# A Greasy Strand Face Between Acids: Questions on a Nanobody Interface

## The problem this site poses

How does a binder hold a surface that is oily in the middle and negatively charged around it? The target here is a peptidase S1 domain-containing protein from unclassified Pseudanabaena, and the sequence shown may be one domain of it. Its binding site is a face of neighbouring strands lined with alanine, valine, leucine and isoleucine. A tyrosine sits among them, glutamates lie close by, and loops add further polar and acidic groups. Greasy side chains suit the middle but gain little from the charges. Charged side chains may find partners at the edge but pay a price if they are buried in the oil.

The binder is a nanobody, a single antibody domain that reaches its target through three loops. Every structure and every verdict below is a computed prediction; no assay has tested whether any of these designs binds.

Target sequence: MNRWFALILIFIPMSVAAAEQQKSVPVQFQGEWNSNLKHCGTNLNDSRLILSAAHIQFYESNGPIKAIVTEGQFELALISKLSGEGGNWLSYRQYRLSADRSKLTDVTNENSKFVRYRCPKNSK

Starting nanobody: QVQLQESGGGLVQAGGSLRLTCALSERTFWFAALGWFRQPPGKEREFVASLIPMIDETHYTDSVKGRFTISRDNAENTLYLQMNSLKTEDTAVYYCAAARTLPVRREEAYLYWGQGTQVTVSS

The two are predicted to dock like this:
């Protein structure tokens, strides 16, 4: 009794990550970031960034995050309503997280990328 | 490279409607602003409408408010300009543009441009 064995190629569809709106900043992007790790926890330079679930803080401006888009685990775009010395304004920023999650690069301007490093957590 | 391509221009009678389409090479969420500008015959290019895709916020020049609608299709990477109640004054070359910075009304903020599509409104 001869039986035909059909080779069944099971294609598991590989979903390509799409841009997704988020209600809060994913945790891997959150924390304190600085271009100089010696200045973590201080206002000694103007590169300090504190990113939380719904708030962003720069050296001389801060505000609520109005919109969040991610693509996969490492790409983030934000619109924030910042307040500072000159009033308030909408700000758009695009960030890329390194694979080891130690670097957050501002990639908003293709010709002027700016790297920040993850600050160690303080016991606060 | 970011690429933009307009289509849907043509000749239309006053009071008619026309829909412009702009195909983008990137998803709309990765731009701070998308916009439509127009250059009337013998005049400088001027702002028409803009959209901030991430917050779905729109802006219009006064002369087109209530007649023109800017919109987008995220699935198709497409920006639209629906133009209703067209007037002869709307005759221009229409350009789509994209920016990674704000503000949204200033031509100088837009770094990526299409080639333009002619819209001619006859009386």

Numbering simply counts along each chain as shown, not by an antibody scheme. The starting design is the first parent sequence. A variant replaces it only if its predicted binding is better.

## The second and third loops on the strand face

The binder's Ile55, in the second loop, packs against the target's Ile79. Is Ile55Ser a neutral change as far as predicted binding goes?

No, it's detrimental: the model plainly favours the parent sequence, which stays. Ser55 makes no steady contact with the target, although the binder's Trp30 now packs on Thr70. Serine is small and polar, so it probably leaves the greasy Ile79 without a partner.

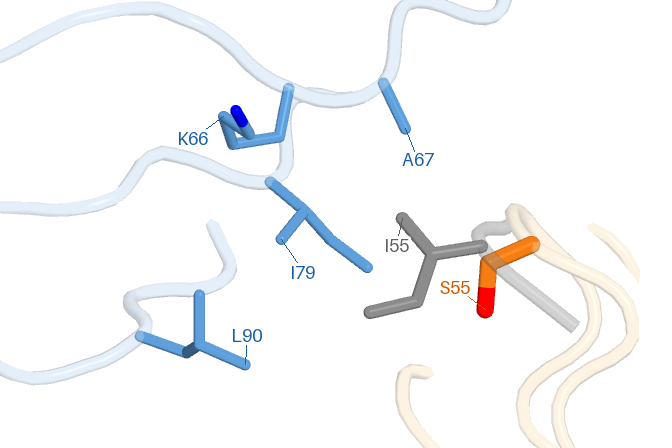
Close-up of Ile55Ser near the target's Lys66, Ala67, Ile79 and Leu90, with the old side chain in gray, the new one in orange and the target's residues in blue. Here and below, any dashes link polar atoms that lie close in one sampled model; the text counts only contacts that most of the models share.

In the third loop, Arg100 forms a salt bridge with the target's Glu110. Judge the Arg100Lys variant: does predicted binding to the target drop?

No, it climbs, by a plain margin, and Arg100Lys joins the parent sequence. Lys100 hydrogen-bonds to the target's Gln94 instead of pairing with Glu110. Both side chains are positively charged, and the contacts alone don't explain why the shorter one is preferred.

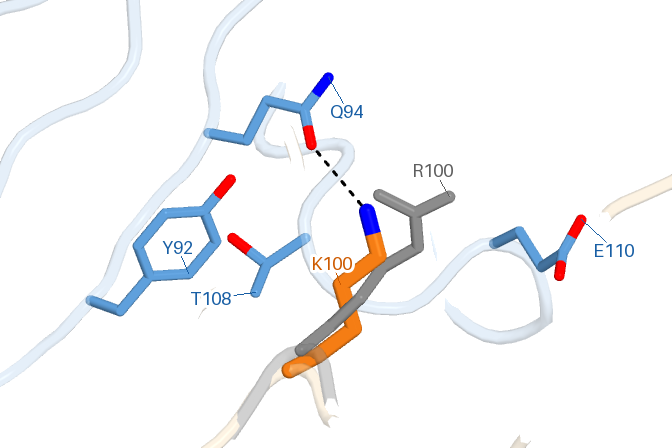
Close-up of Arg100Lys with the target's Tyr92, Gln94, Thr108 and Glu110.

## The first loop beside the glutamates

Trp30 of the binder packs on the target's Thr70, Glu71, Glu75, Leu76, Ala77 and Gln94. It also hydrogen-bonds to Glu71, and its backbone does so to Tyr92. True or false: compared with the parent sequence, Trp30Lys changes predicted binding very little.

True, so the parent sequence stays. Lys30 gives up the broad packing but forms a salt bridge with Glu71 and keeps the backbone bond to Tyr92. Elsewhere, Phe29 loses its packing on Gln21, and Lys100 its bond to Gln94. A positive charge facing glutamates may make up for the lost aromatic surface.

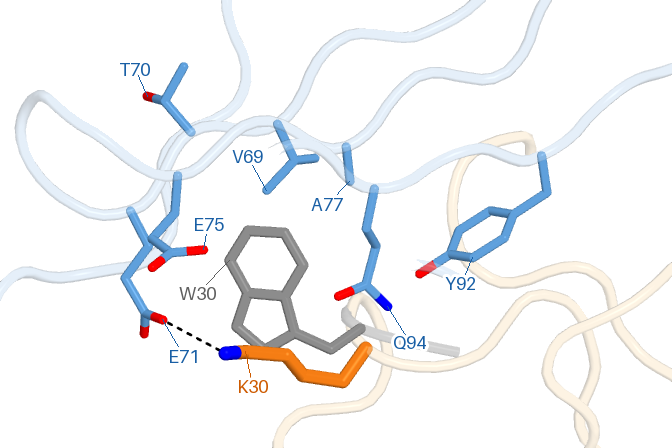
Close-up of Trp30Lys among the target's Val69, Thr70, Glu71, Glu75, Ala77, Tyr92 and Gln94.

Now two mutations arrive together, Trp30Val + Lys100Phe. The first removes the tryptophan just described; the second removes the lysine bonded to Gln94. Is this variant predicted to be a weaker or stronger partner for the target?

Weaker, it appears, and by a large margin; the parent sequence stays. Val30 keeps only the backbone bond to Tyr92, while Phe100 packs on that same tyrosine. The binder's Tyr112 also stops packing on Glu110. Neither newcomer offers a charge to the nearby acids, which may matter, but the pair can't be split into separate effects.

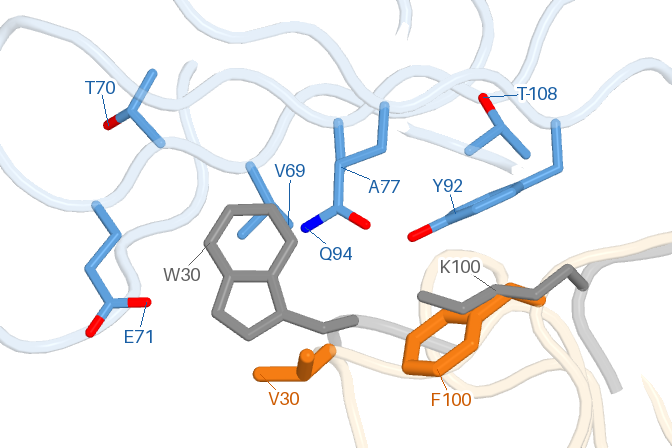
Close-up of Trp30Val + Lys100Phe near the target's Val69, Thr70, Glu71, Ala77, Tyr92, Gln94 and Thr108.

## The second loop over the hydrophobic patch

Met54 reaches widely across the target, packing on Ala67, Ile68, Val69, Ala77, Leu78, Ile79 and Tyr92, with a backbone hydrogen bond to Gln21. Phe31, in the first loop, only grazes Tyr92. How does Phe31Gly + Met54Leu alter the way the binder is predicted to recognise the target?

Recognition worsens greatly, and the parent sequence stays. The model no longer settles on a trustworthy placement, so there are no new contacts to interpret. Glycine removes a whole aromatic side chain while leucine merely reshapes a greasy one, yet this variant can't show which mutation does the damage.

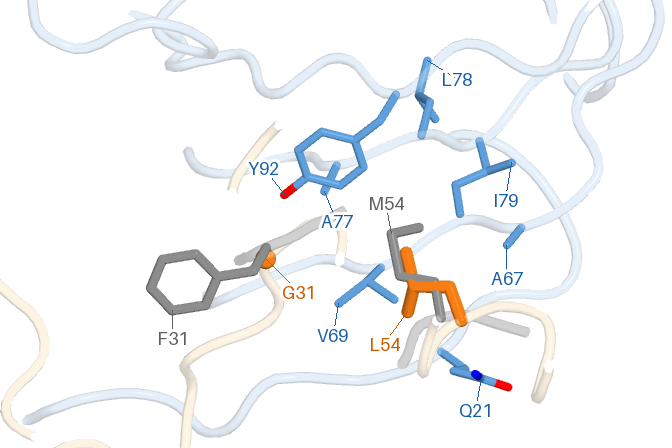
Close-up of Phe31Gly + Met54Leu with the target's Gln21, Ala67, Val69, Ala77, Leu78, Ile79 and Tyr92.

Ile55 comes up again. In the current parent sequence it lies only lightly against the target's Ala67, Ile79 and Leu90. Is Ile55Lys a neutral change as far as predicted binding goes?

No, it's detrimental, and strongly so; the parent sequence stays. Again the prediction gives no dependable pose. A charged lysine is likely a poor fit beside three greasy residues, in keeping with the poor showing of polar serine here.

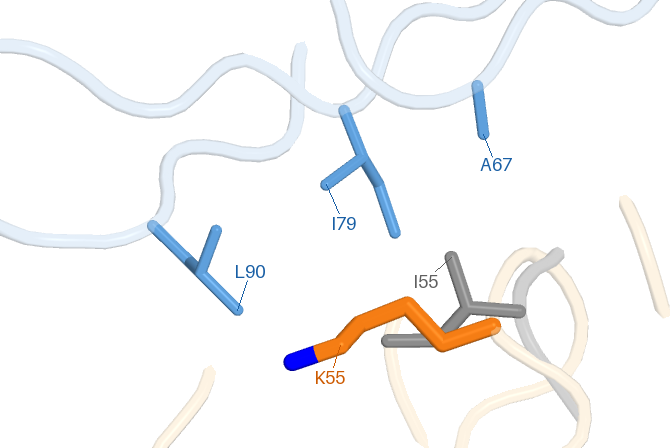
Close-up of Ile55Lys, laid onto the earlier design's pose, near the target's Ala67, Ile79 and Leu90.

## The first loop, from the target's loops to Tyr92

Phe29 packs on the target's Ala19, Gln21 and Val69. Tyr112, in the third loop, packs on Glu110 and hydrogen-bonds to it. Judge the Phe29Met + Tyr112Arg variant: does predicted binding to the target drop?

No, it holds steady, and the parent sequence stays. Met29 still packs on Gln21 and Val69 but not Ala19. Arg112 makes only slight contact with Glu110, while Lys100 now packs on Tyr92. Methionine is also greasy, which may be why most of the packing at position 29 survives; opposing effects from the two mutations can't be excluded.

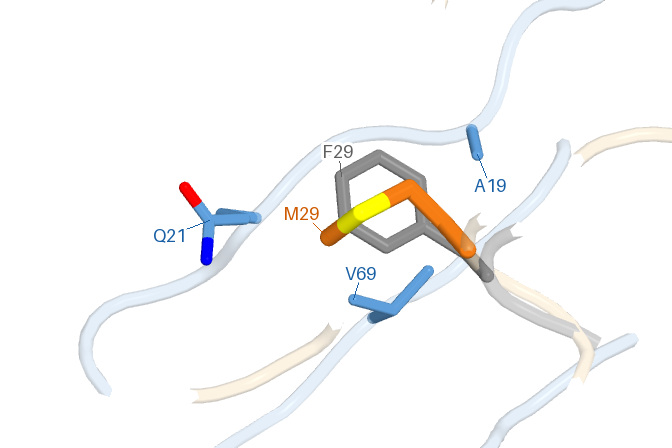
Close-up of Phe29Met with the target's Ala19, Gln21 and Val69.

Phe31 can now be tested alone, starting from its slight contact with Tyr92. True or false: compared with the parent sequence, Phe31Val changes predicted binding very little.

True, and the parent sequence stays. The backbone of Val31 hydrogen-bonds to Tyr92, and that of the binder's Gln1 to Glu110, while Tyr112 loses its packing on Glu110. Since the phenylalanine touched so little, a smaller greasy side chain probably gives up little.

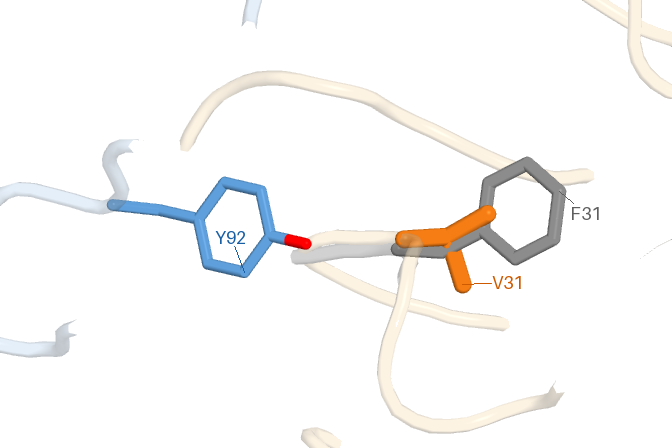
Close-up of Phe31Val beside the target's Tyr92.

## Across the central strands

Met54 also gets a test of its own, with its wide packing and its backbone bond to Gln21 both in place. Is the Met54Val variant predicted to be a weaker or stronger partner for the target?

Weaker, it appears, by a large margin, so the parent sequence stays. Val54 keeps the backbone bond and still packs on Ala67, Val69, Ile79 and Tyr92, but it loses Ile68, Ala77 and Leu78. Phe29 also lets go of Gln21. Valine is greasy but shorter, so reach appears to matter here as well as oiliness.

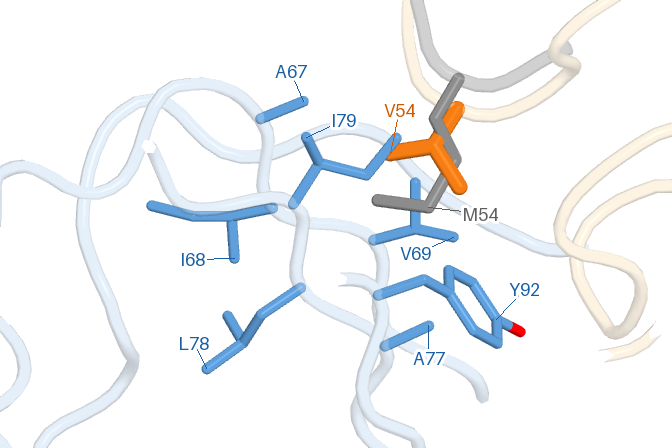
Close-up of Met54Val over the target's Ala67, Ile68, Val69, Ala77, Leu78, Ile79 and Tyr92.

Back at Trp30, with its broad packing and its bonds to Glu71 and Tyr92, the next mutation brings in an acid. How does Trp30Asp alter the way the binder is predicted to recognise the target?

Recognition plainly worsens, and the parent sequence stays. Asp30 keeps only the backbone bond to Tyr92. Lys100 loses its bond to Gln94, and Tyr112 its packing on Glu110. A negative side chain near Glu71 and Glu75 likely meets repulsion, whereas lysine at this position could pair with Glu71.

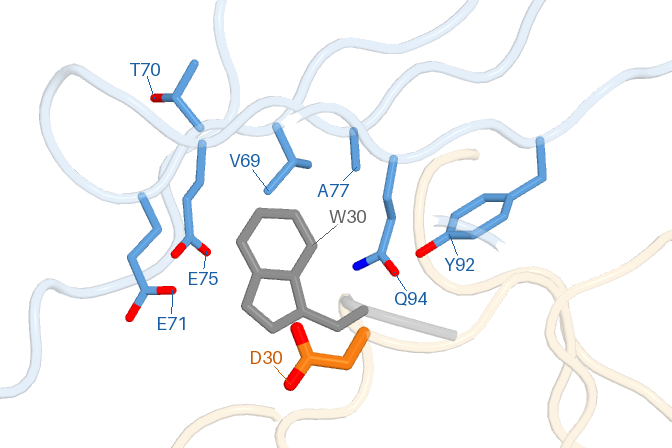
Close-up of Trp30Asp among the target's Val69, Thr70, Glu71, Glu75, Ala77, Tyr92 and Gln94.

Phe31 still does no more than brush Tyr92. Is Phe31Leu a neutral change as far as predicted binding goes?

Yes, neutral, and the parent sequence stays. Leu31 touches Tyr92 just as lightly. Gln1 gains a backbone bond to Glu110 and Tyr112 loses its packing there, as with valine. One greasy side chain seems to serve about as well as another.

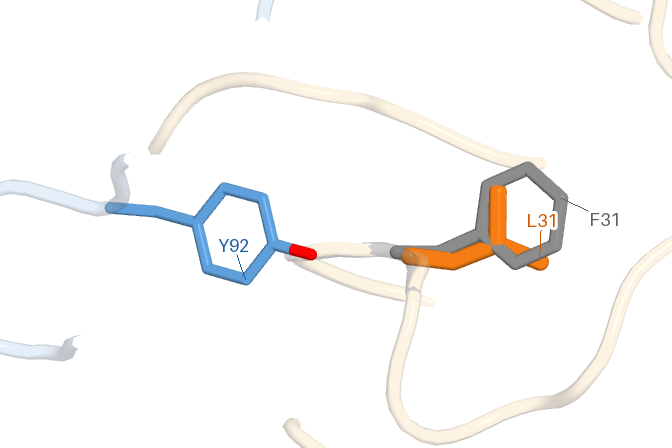
Close-up of Phe31Leu beside the target's Tyr92.

Met54, still spread over the hydrophobic patch, now gives way to a charged residue. Judge the Met54Glu variant: does predicted binding to the target drop?

Yes, it drops a long way, and the parent sequence stays. No reliable pose emerges, so the new contacts are unknown. A negative charge is probably ill suited to a surface made mostly of alanine, valine, leucine and isoleucine.

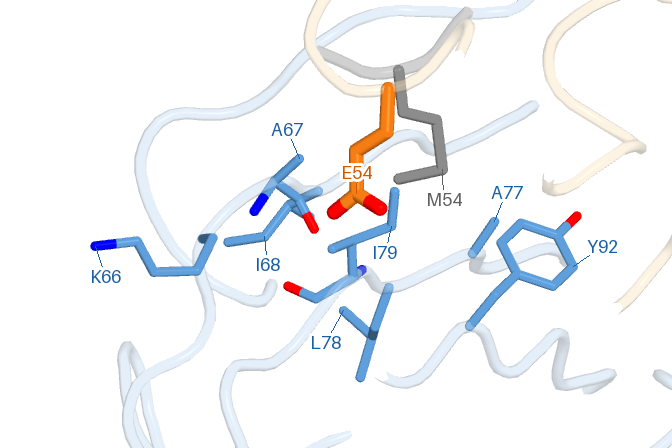
Close-up of Met54Glu, laid onto the earlier design's pose, near the target's Lys66, Ala67, Ile68, Ala77, Leu78, Ile79 and Tyr92.

## The first loop's outer edge

Phe29 packs on Ala19, Gln21 and Val69, as before. True or false: compared with the parent sequence, Phe29Tyr changes predicted binding very little.

False; predicted binding plainly improves, and Phe29Tyr joins the parent sequence. Tyr29 keeps all three packing contacts and adds a backbone hydrogen bond to Tyr92, while Trp30 loses its touch on Leu76. Tyrosine retains the aromatic ring and adds a polar group, which may suit a spot that is part greasy, part polar.

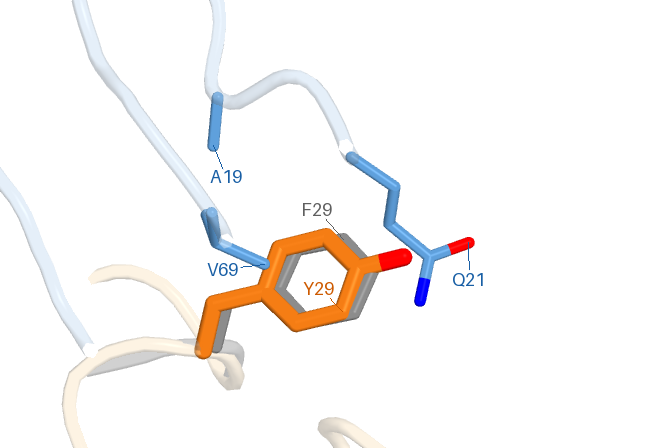
Close-up of Phe29Tyr with the target's Ala19, Gln21 and Val69.

Arg27 forms a salt bridge with the target's Glu71, packs on it, and hydrogen-bonds to the backbone of Ala17. Is the Arg27Asp variant predicted to be a weaker or stronger partner for the target?

Apparently neither, so the parent sequence stays. Asp27 has only a faint contact with Ala19, while Trp30 picks up packing on Ala19 and Leu76. Despite reversing the charge, the mutation costs nothing overall, which suggests that the salt bridge adds little net benefit.

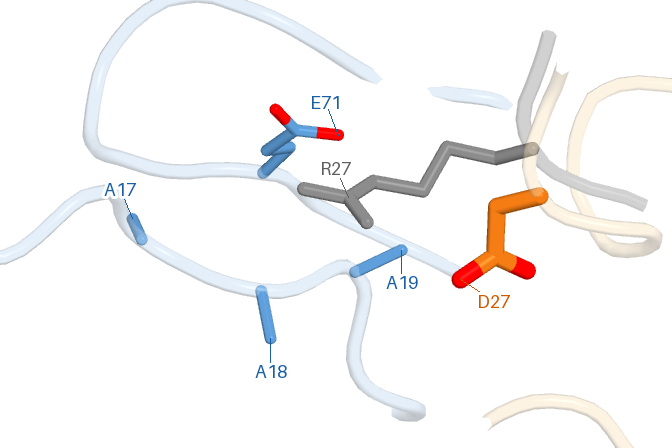
Close-up of Arg27Asp near the target's Ala17, Ala18, Ala19 and Glu71.

## The third loop at Leu90

Leu102 packs on the target's Leu90. How does Leu102Met alter the way the binder is predicted to recognise the target?

Recognition is essentially unchanged, and the parent sequence stays. Met102 packs on Leu90 too. Both side chains are greasy and similar in size, so the swap probably preserves what this contact needs.

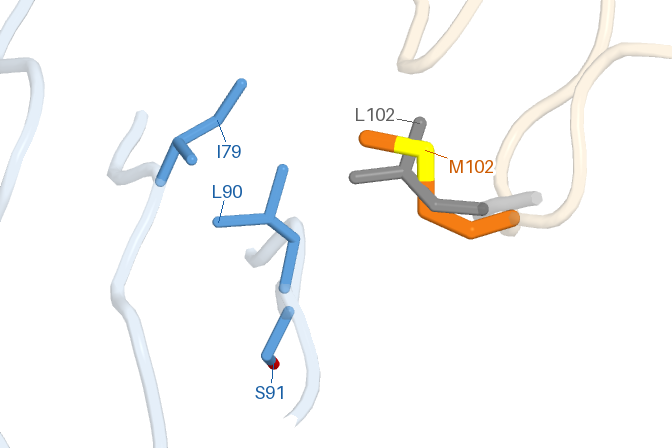
Close-up of Leu102Met with the target's Ile79, Leu90 and Ser91.

## The first and second loops, taken in pairs

Tyr29 packs on Ala19, Gln21 and Val69, and its backbone bonds to Tyr92, as does that of Phe31. Is Tyr29His + Phe31Arg a neutral change as far as predicted binding goes?

No, it's strongly detrimental, and the parent sequence stays. His29 keeps Ala19 and Val69 but loses Gln21 and the backbone bond. Arg31 gains a salt bridge with Glu110, Gln1 gains a backbone bond to the same residue, and Trp30 loses Val69. The new charge pair evidently doesn't rescue the variant, but the loss can't be pinned on either mutation.

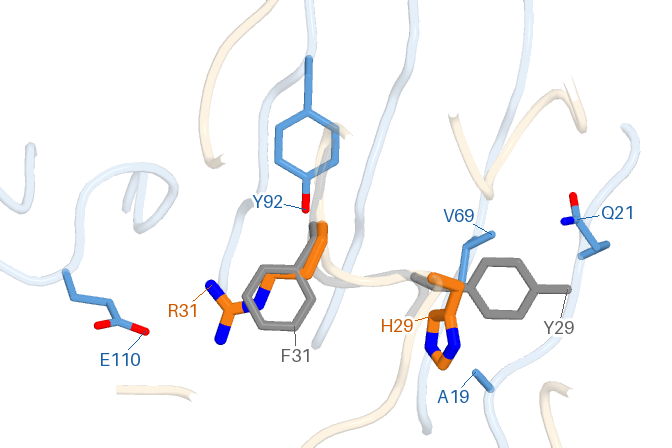
Close-up of Tyr29His + Phe31Arg with the target's Ala19, Gln21, Val69, Tyr92 and Glu110.

The next pair is Arg27Ile + Ile55Leu. Arg27 has its salt bridge to Glu71 and its bond to the backbone of Ala17; Ile55 rests lightly on Ala67, Ile79 and Leu90. Judge this variant: does predicted binding to the target drop?

No, it climbs plainly, and both mutations join the parent sequence. Ile27 barely meets Ala19, while Leu55 packs on Ile79. The binder's Glu26 now sits near Glu110, an unfavourable meeting of like charges that the gain outweighs. Leucine's greasy contact may help, but the two mutations aren't separated.

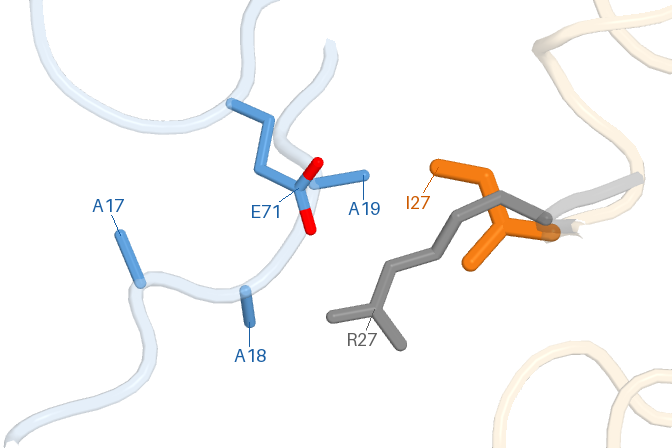
Close-up of Arg27Ile near the target's Ala17, Ala18, Ala19 and Glu71.

Tyr29 now packs on Ala19 and Val69, hydrogen-bonds to Gln21, and makes its backbone bond to Tyr92. Phe31 has a backbone bond to Tyr92 as well. True or false: compared with the parent sequence, Tyr29Pro + Phe31Arg changes predicted binding very little.

False; predicted binding deteriorates greatly, and the parent sequence stays. Pro29 packs only on Ala19, and Arg31 hardly meets Tyr92. Trp30 loses Glu75, though Glu26 no longer crowds Glu110. Proline lacks tyrosine's aromatic ring and polar group, a likely part of the loss, but Arg31's share remains unknown.

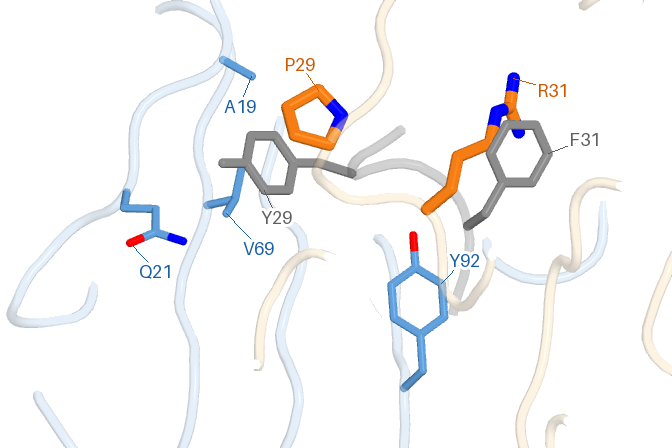
Close-up of Tyr29Pro + Phe31Arg with the target's Ala19, Gln21, Val69 and Tyr92.

## The best design, and what this target wants

The best design overall is the parent sequence as it now stands, carrying Arg100Lys, Phe29Tyr, Arg27Ile and Ile55Leu. It is predicted to bind far better than the starting nanobody.

Best nanobody: QVQLQESGGGLVQAGGSLRLTCALSEITYWFAALGWFRQPPGKEREFVASLIPMLDETHYTDSVKGRFTISRDNAENTLYLQMNSLKTEDTAVYYCAAAKTLPVRREEAYLYWGQGTQVTVSS

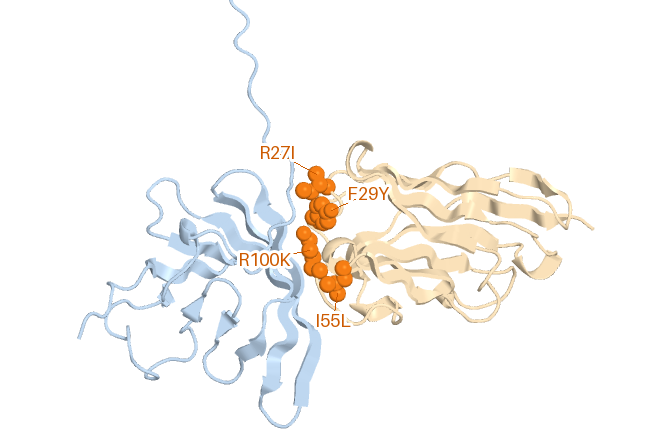
The whole final complex, with the target in pale blue, the binder in pale orange and the side chains that differ from the start as orange spheres.

What do the predictions favor at each position? Above all, a long, greasy side chain at 54. Methionine covers the patch from Ala67 to Ile79 and reaches Tyr92; valine and glutamate each fare far worse alone, and leucine does so alongside Phe31Gly. Position 55 also wants grease against Ile79. Serine and lysine both hurt, while leucine appears in an improved variant, though together with Arg27Ile.

Position 29 favors an aromatic ring with a polar group, since tyrosine improves on phenylalanine. Methionine is tolerated in a paired variant; histidine and proline appear only in poor ones, each beside Phe31Arg. At 30, tryptophan's breadth works and lysine does about as well, but aspartate next to the target's glutamates should be avoided. Valine there is doubtful, having been tried only with Lys100Phe.

Other positions are more forgiving. Position 31 accepts phenylalanine, valine or leucine, while glycine and arginine appear only in failing pairs. Leucine and methionine serve equally at 102. Lysine is preferred to arginine at 100, for reasons the contacts leave open. At 27, even a salt bridge to Glu71 can be given up without predicted loss.

The broader lesson is to cover the oily strands first, keep charge out of them, and place no acid opposite the glutamates. A new salt bridge at the edge isn't, by itself, a sign of better predicted binding.